Biochemist: The target is an mRNA interferase from Bacillota, with this sequence: MMIKRGDVYYADLAGVKGSEQGGIRPVVVVQNDKGNRYSKTIIVAPISKKMSKPPIPTHVIFSNSALSYVSMILCEQLRTIDKSRLGQWICTLDKKTMEKIDHAIMVSLSL

The starting nanobody is: EVQLVESGGGLVQPGGSLRLSCAASGFTFSHYVMSWVRQAPGKGLEWIGRIKVQGYTDYNPSLESLVTISRDNSKNTLYLQMNSLRAEDTATYYCARDYPGNIRSRGPDGLDVWGQGTTVTVSS

Folding the sequences together gives this model.
Amino acid sequence: MMIKRGDVYYADLAGVKGSEQGGIRPVVVVQNDKGNRYSKTIIVAPISKKMSKPPIPTHVIFSNSALSYVSMILCEQLRTIDKSRLGQWICTLDKKTMEKIDHAIMVSLSL
Amino acid sequence: EVQLVESGGGLVQPGGSLRLSCAASGFTFSHYVMSWVRQAPGKGLEWIGRIKVQGYTDYNPSLESLVTISRDNSKNTLYLQMNSLRAEDTATYYCARDYPGNIRSRGPDGLDVWGQGTTVTVSS
């Protein structure tokens, strides 16, 4: 199965410290598809449950029936992970959500 | 309806090889992590290993040298290749689907759909 930008998988983000998002959780692939095809690693943004705290500009809110909760993509916590950390495919995000992620990544990286 | 059906079990001589198959239906097989588990007579369940959606495998260290898990998404089929079989490998072998988010558990608690099992007997 080919990994594509916008795909959401469960991933094992073990080995984190402090406020880093860790544990087994959904991630969205944000790496370009040439990298997704040819590299042993991928760049992902972790997904968490939306909480009552106000989101910041690097957060993207979305919902999908494959997840039981309204979710938040943390574009300030981009991570390079080995492909072997990926588990089950969950869904593929739509173009509108990916455009919001693009903007949130630019904010995170001051681009 | 979600179903898993194992086949390929039977009697083998010690040192022999056997390939088990698991036919999946009622769900999108290619989207799921899949596992093999066995239960020897009078013993508890022993997780053998899993294969992830990208084809990466994770094995029980005690069995890693004896088994290879593969999948054919075009046939909705999971495979277990076993080599150099011993009498202690006599067991009922089950294929199972890992529940969403279970990518580290090495036991039956992380598996949500099970097949009926196929019996392998290794007899000298």
């Amino acid at each position: 199965m080919m990994i594509k930008r916008g795909d959401v998988y469960y991933a094992d983000l073990a080995g984190v410290k402090g406020s880093e998002q860790g544990g087994i959780r959904p991630v969205v692939v944000v790496q370009n598809d040439k990298g997704n095809r040819y590299s042993k690693t991928i760049i992902v943004a972790p997904i968490s449950k939306k909480m009552s705290k106000p989101p910041i500009p690097t957060h993207v809110i979305f919902s999908n029936s494959a997840l039981s909760y309204v979710s938040m993509i943390l574009c300030e916590q981009l991570r390079t992970i080995d492909k072997s950390r990926l588990g089950q495919w969950i869904c593929t995000l739509d173009k509108k959500t990916m455009e919001k992620i693009d903007h949130a990544i630019m904010v995170s990286l001051s681009l | 309806e979600v179903q898993l059906v194992e086949s390929g079990g039977g009697l083998v001589q010690p040192g022999g090889s056997l390939r088990l198959s698991c036919a999946a239906s009622g769900f999108t097989f290619s989207h799921y992590v899949m596992s093999w588990v066995r239960q020897a007579p009078g013993k508890g369940l022993e997780w053998i290993g899993r294969i992830k959606v990208q084809g990466y495998t994770d094995y029980n260290p005690s069995l890693e040298s004896l088994v290879t898990i593969s999948r054919d998404n075009s046939k909705n089929t999971l495979y277990l290749q076993m080599n150099s079989l011993r009498a202690e490998d006599t067991a009922t072998y089950y294929c199972a689907r890992d529940y969403p988010g279970n990518i580290r558990s090495r036991g039956p608690d992380g598996l949500d759909v099970w097949g009926q099992g196929t019996t392998v007997t290794v007899s000298s």

Structural biologist: All structures and binding effects here are inferred by computation rather than measured.

Biochemist: Numbering each chain sequentially, what does Ile103→Glu in the binder's CDR3 do?

Structural biologist: It ranks lower than the parent, our best design so far. Ile103 rests against the target's Ala11, Asp12, Ile24 and Gly87, whereas the mutant has no reliable pose. Glutamate probably sacrifices hydrophobic packing and repels Asp12.

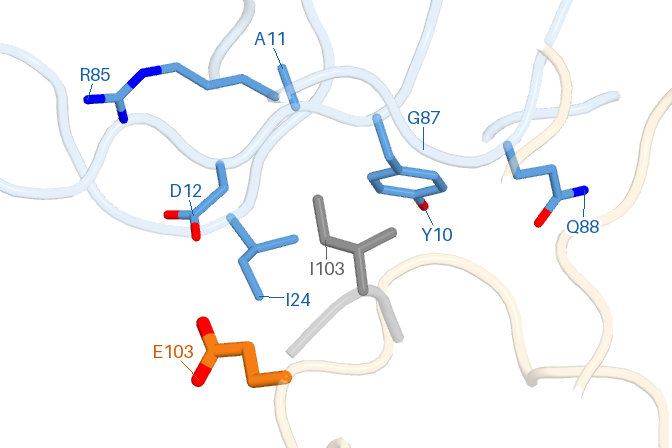
Ile103→Glu overlaid on the parent's pose, with the old side chain gray, the new one orange and target residues, including Ala11, Asp12 and Ile24, blue. Dashes in these pictures mark polar contacts in a single prediction; the text follows the consensus of the predictions, so the two can differ.

Biochemist: What about Lys52→Asn in CDR2?

Structural biologist: The modelled interface improves, and this mutant becomes the parent. Lysine hydrogen-bonds to the target backbone at Ser84 alone, while asparagine reaches it at Lys83, Ser84 and Leu86. The short amide seems well matched to this stretch of main chain.

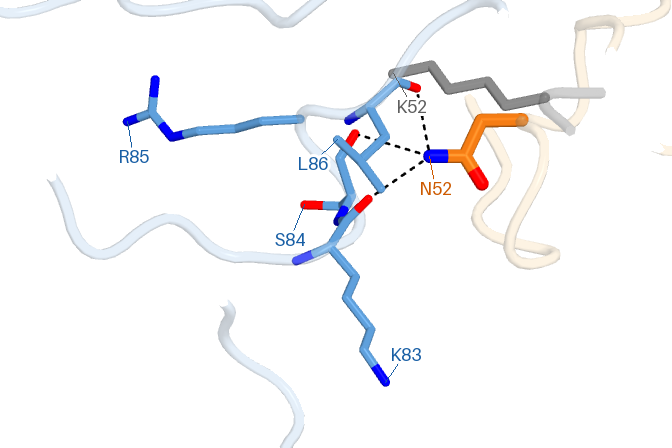
Lys52→Asn beside target residues Lys83, Ser84 and Leu86.

Biochemist: And His31→Ile in CDR1?

Structural biologist: It scores far below the parent. His31 lies against the target's Met1 and Trp89 and shares a backbone hydrogen bond with Trp89. The mutant cannot be placed confidently, perhaps because a branched side chain fits poorly where a flat ring sat.

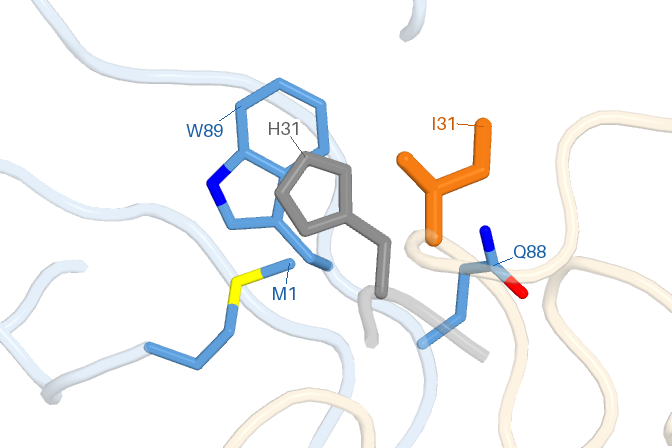
His31→Ile with the target's Met1, Gln88 and Trp89.

Biochemist: How does Val33→Ile, in the same loop, fare?

Structural biologist: It ranks much lower. Val33 sits against the target's Gly87, and with isoleucine no dependable pose emerges. Packing against glycine means approaching the backbone closely, so even one extra carbon may be too much.

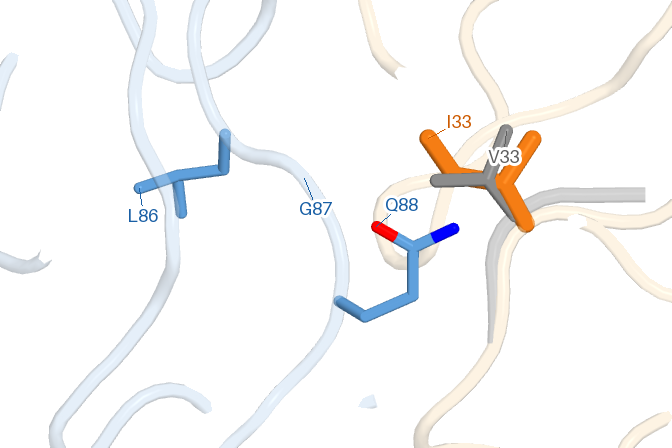
Val33→Ile near target residues Leu86, Gly87 and Gln88.

Biochemist: What happens with His31→Thr?

Structural biologist: It is predicted to be strongly deleterious, leaving the binding geometry uncertain. Threonine is polar, but presumably cannot reproduce the ring's packing against the target's Met1 and Trp89.

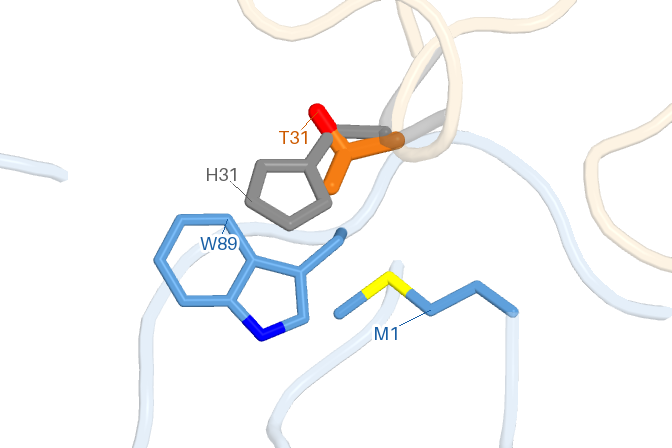
His31→Thr overlaid on the parent's pose, with target residues Met1 and Trp89.

Biochemist: And Arg104→Trp in CDR3?

Structural biologist: The modelled interface deteriorates sharply. Arg104 contacts the target's Ile24 and forms a salt bridge with Asp12. The mutant lacks a convincing pose, which suggests that aromatic bulk cannot replace a flexible, positively charged side chain.

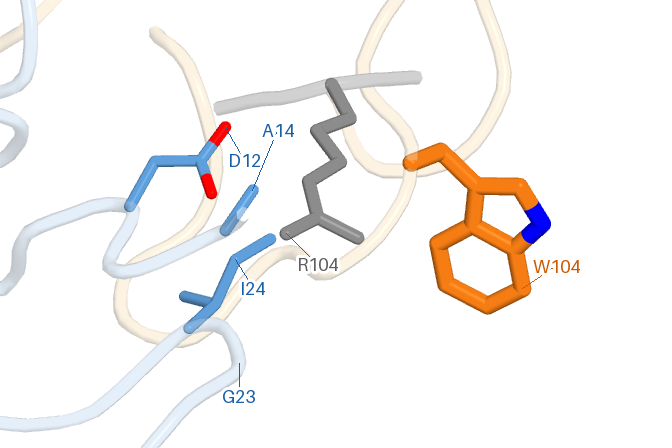
Arg104→Trp beside the target's Asp12 and Ile24.

Biochemist: What does Arg104→Gly do?

Structural biologist: It also ranks far lower, with no trustworthy placement. Glycine offers neither a charge for the target's Asp12 nor a side chain for Ile24, and it may loosen the loop.

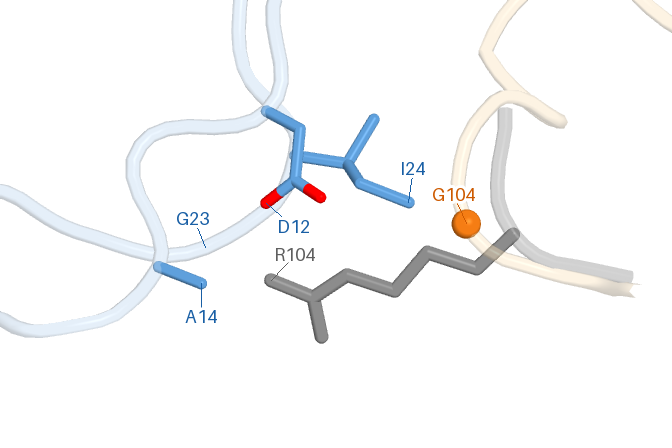
Arg104→Gly with target residues Asp12, Ala14, Gly23 and Ile24.

Biochemist: How about Tyr32→His in CDR1?

Structural biologist: It scores above the parent and is carried forward alongside Asn52. Both rings lean on the target's Gln88, so the contacts do not explain the gain.

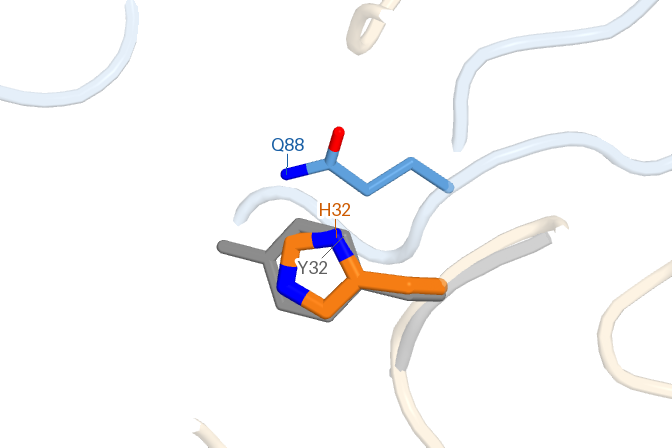
Tyr32→His next to the target's Gln88.

Biochemist: What does Asn52→Lys do in this background?

Structural biologist: The reversal ranks lower, so Asn52 stays. Lysine keeps the hydrogen bond to the target's Ser84 backbone but loses those to Lys83 and Leu86. The binder's His32 also loses contact with target Gln88, hinting that position 52 helps seat CDR1.

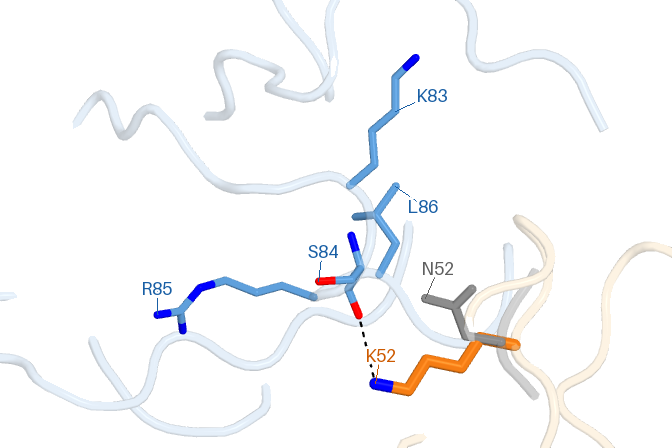
Asn52→Lys beside target residues Lys83 to Leu86.

Biochemist: And Tyr56→Asp in CDR2?

Structural biologist: It scores far below the parent. Tyr56 covers Lys83 and Ser84 in a helical part of the target, and the mutant has no reliable pose. Although aspartate could in principle pair with Lys83, the ring's broad surface appears to matter more.

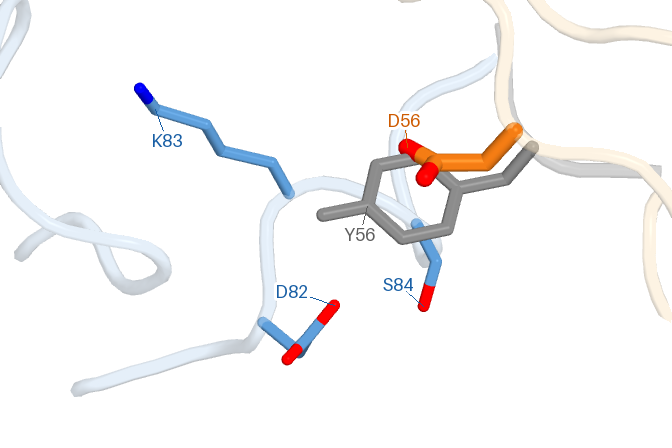
Tyr56→Asp with the target's Asp82, Lys83 and Ser84.

Biochemist: What about Tyr99→Lys in CDR3?

Structural biologist: It is predicted to be beneficial and joins His32 and Asn52 in the parent. Either side chain only grazes the target's Gln88, so direct contacts offer no explanation. An effect on loop shape or overall charge is possible.

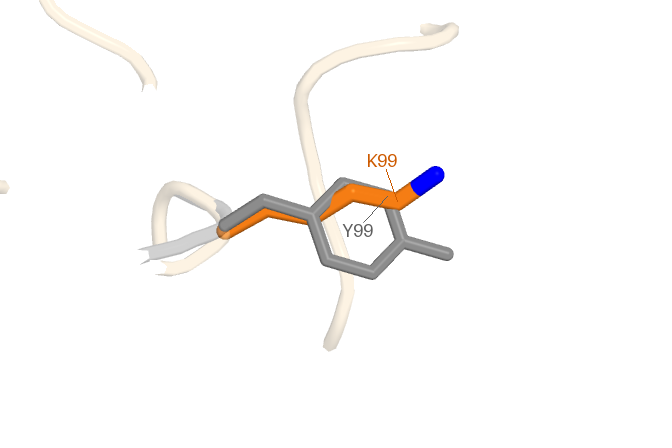
Tyr99→Lys, with no target residue near enough to be drawn.

Biochemist: How does Asn52→Ile compare?

Structural biologist: The modelled interface deteriorates markedly. Isoleucine touches the target's Ser84, but its side chain cannot make asparagine's hydrogen bonds. The losses extend across all three binder loops: His32, Val53 and Arg104 lose their packing with target Gln88, Gly87 and Ile24, respectively.

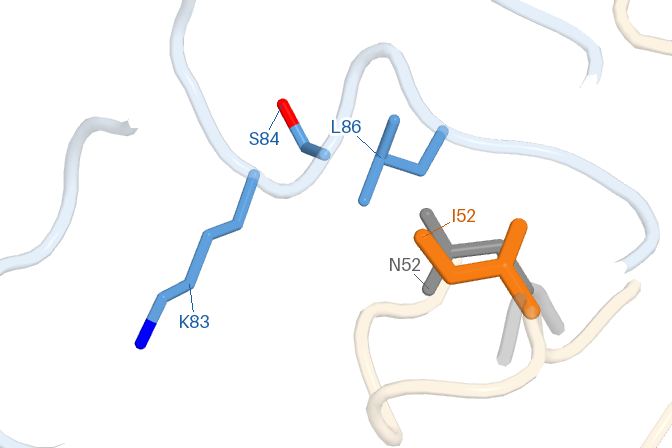
Asn52→Ile near the target's Lys83, Ser84 and Leu86.

Biochemist: And Gln54→Phe in CDR2?

Structural biologist: It ranks lower. Gln54 hydrogen-bonds to the target's Met1 backbone and touches Ile3 and Lys83. Phenylalanine nestles among Met1, Ile3, Tyr9 and Leu86 but gives up that bond, while the binder's His32 and Val53 lose contact with target Gln88 and Gly87. The new hydrophobic packing apparently does not repay those losses.

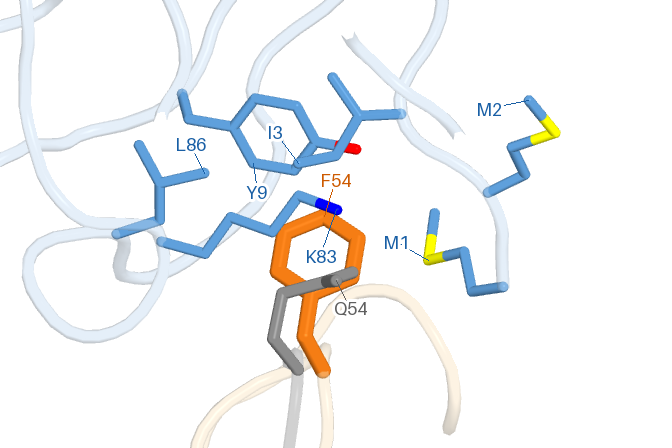
Gln54→Phe among target residues Met1, Ile3, Tyr9, Lys83 and Leu86.

Biochemist: What happens with Val33→Trp?

Structural biologist: It is predicted to be highly deleterious. Valine's close fit against the target's Gly87 gives way to an uncertain pose. As with isoleucine, the likely problem is lack of room.

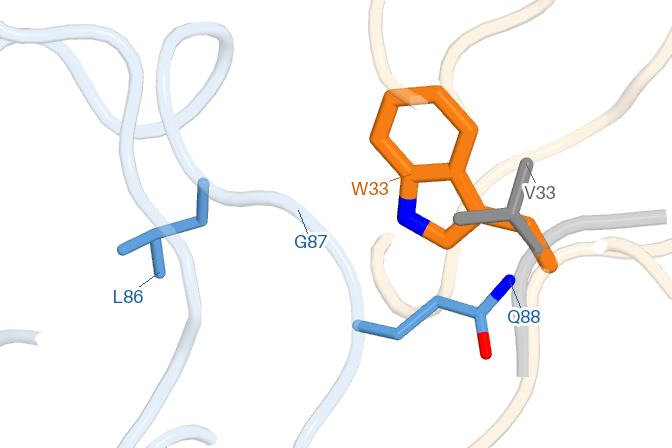
Val33→Trp beside the target's Leu86, Gly87 and Gln88.

Biochemist: And Asn52→Tyr?

Structural biologist: This mutant ranks far lower and cannot be positioned with confidence. Tyrosine can form hydrogen bonds, but is probably too large to meet the target backbone at Lys83, Ser84 and Leu86 as asparagine does.

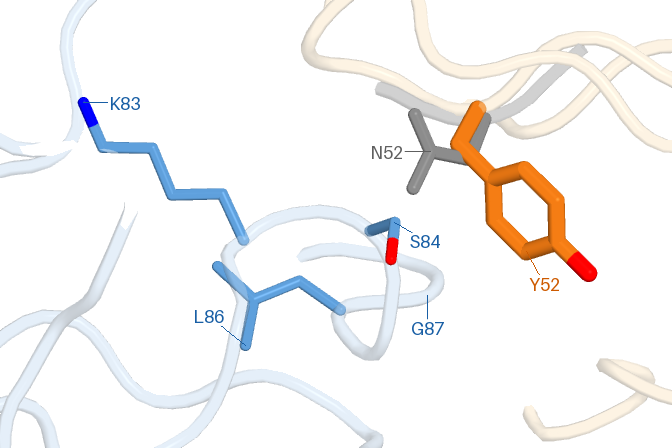
Asn52→Tyr with target residues Lys83, Ser84, Leu86 and Gly87.

Biochemist: What does His31→Ala do?

Structural biologist: It scores far below the parent, without a dependable pose. Alanine could in principle keep the backbone hydrogen bond to the target's Trp89. Together with isoleucine and threonine, it suggests that the histidine ring itself matters, beyond any problem with branching.

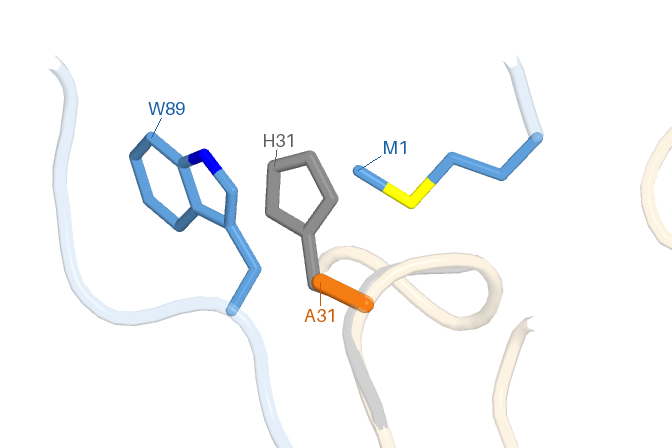
His31→Ala overlaid on the parent's pose, beside the target's Met1 and Trp89.

Biochemist: How about Asn52→Gly?

Structural biologist: It ranks much lower. Glycine makes no stable target contact in place of asparagine's hydrogen bonds, and the binder's His32 again parts from target Gln88. Avoiding bulk seems insufficient without the amide.

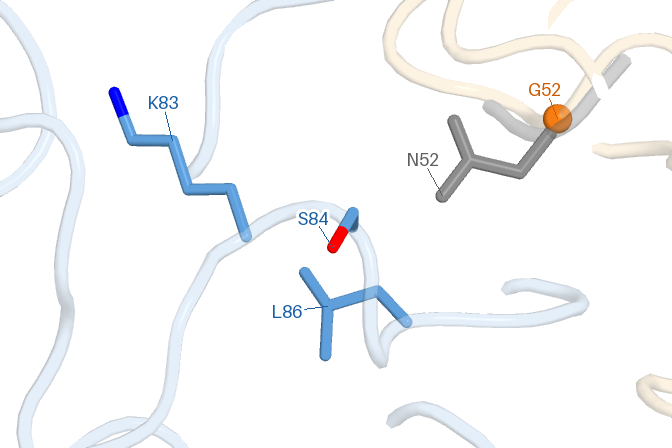
Asn52→Gly near target residues Lys83, Ser84 and Leu86.

Biochemist: Which design ranks highest overall?

Structural biologist: The one combining Tyr32→His, Lys52→Asn and Tyr99→Lys. It scores far above the start, and its interface is predicted with moderate confidence. Its sequence is: EVQLVESGGGLVQPGGSLRLSCAASGFTFSHHVMSWVRQAPGKGLEWIGRINVQGYTDYNPSLESLVTISRDNSKNTLYLQMNSLRAEDTATYYCARDKPGNIRSRGPDGLDVWGQGTTVTVSS

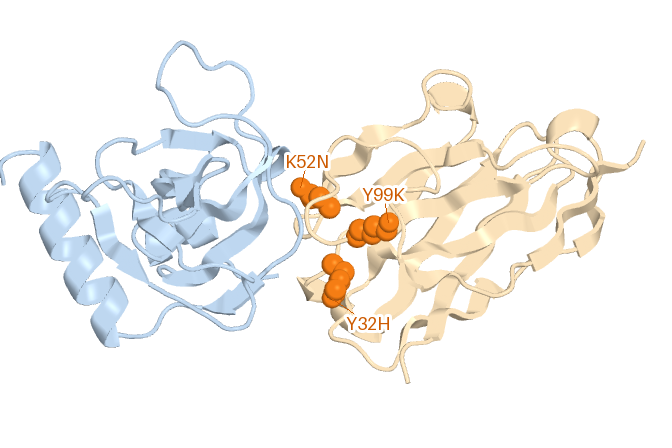
The whole final complex, with the target pale blue, the binder pale orange and the side chains that differ from the start as orange spheres.

Biochemist: So what does this target want from a binder?

Structural biologist: The predictions favor a close fit along the target's Lys83 to Trp89. On the binder, that means asparagine at 52 to hydrogen-bond with the backbone, histidine at 31 against target Met1 and Trp89, a compact valine at 33 over Gly87, and tyrosine at 56 across Lys83 and Ser84. Glutamine at 54 adds a bond to the target's Met1 backbone.

In CDR3, they favor hydrophobic Ile103 against the strands bearing target Ala11 and Ile24, and positively charged Arg104 opposite Asp12. The binder's His32 and Lys99 are preferred to tyrosine, for reasons the contacts leave open.

They argue against enlarging Val33, placing acids at 56 or 103, removing the ring at 31, or trading the polar contacts at 52, 54 and 104 for hydrophobic bulk.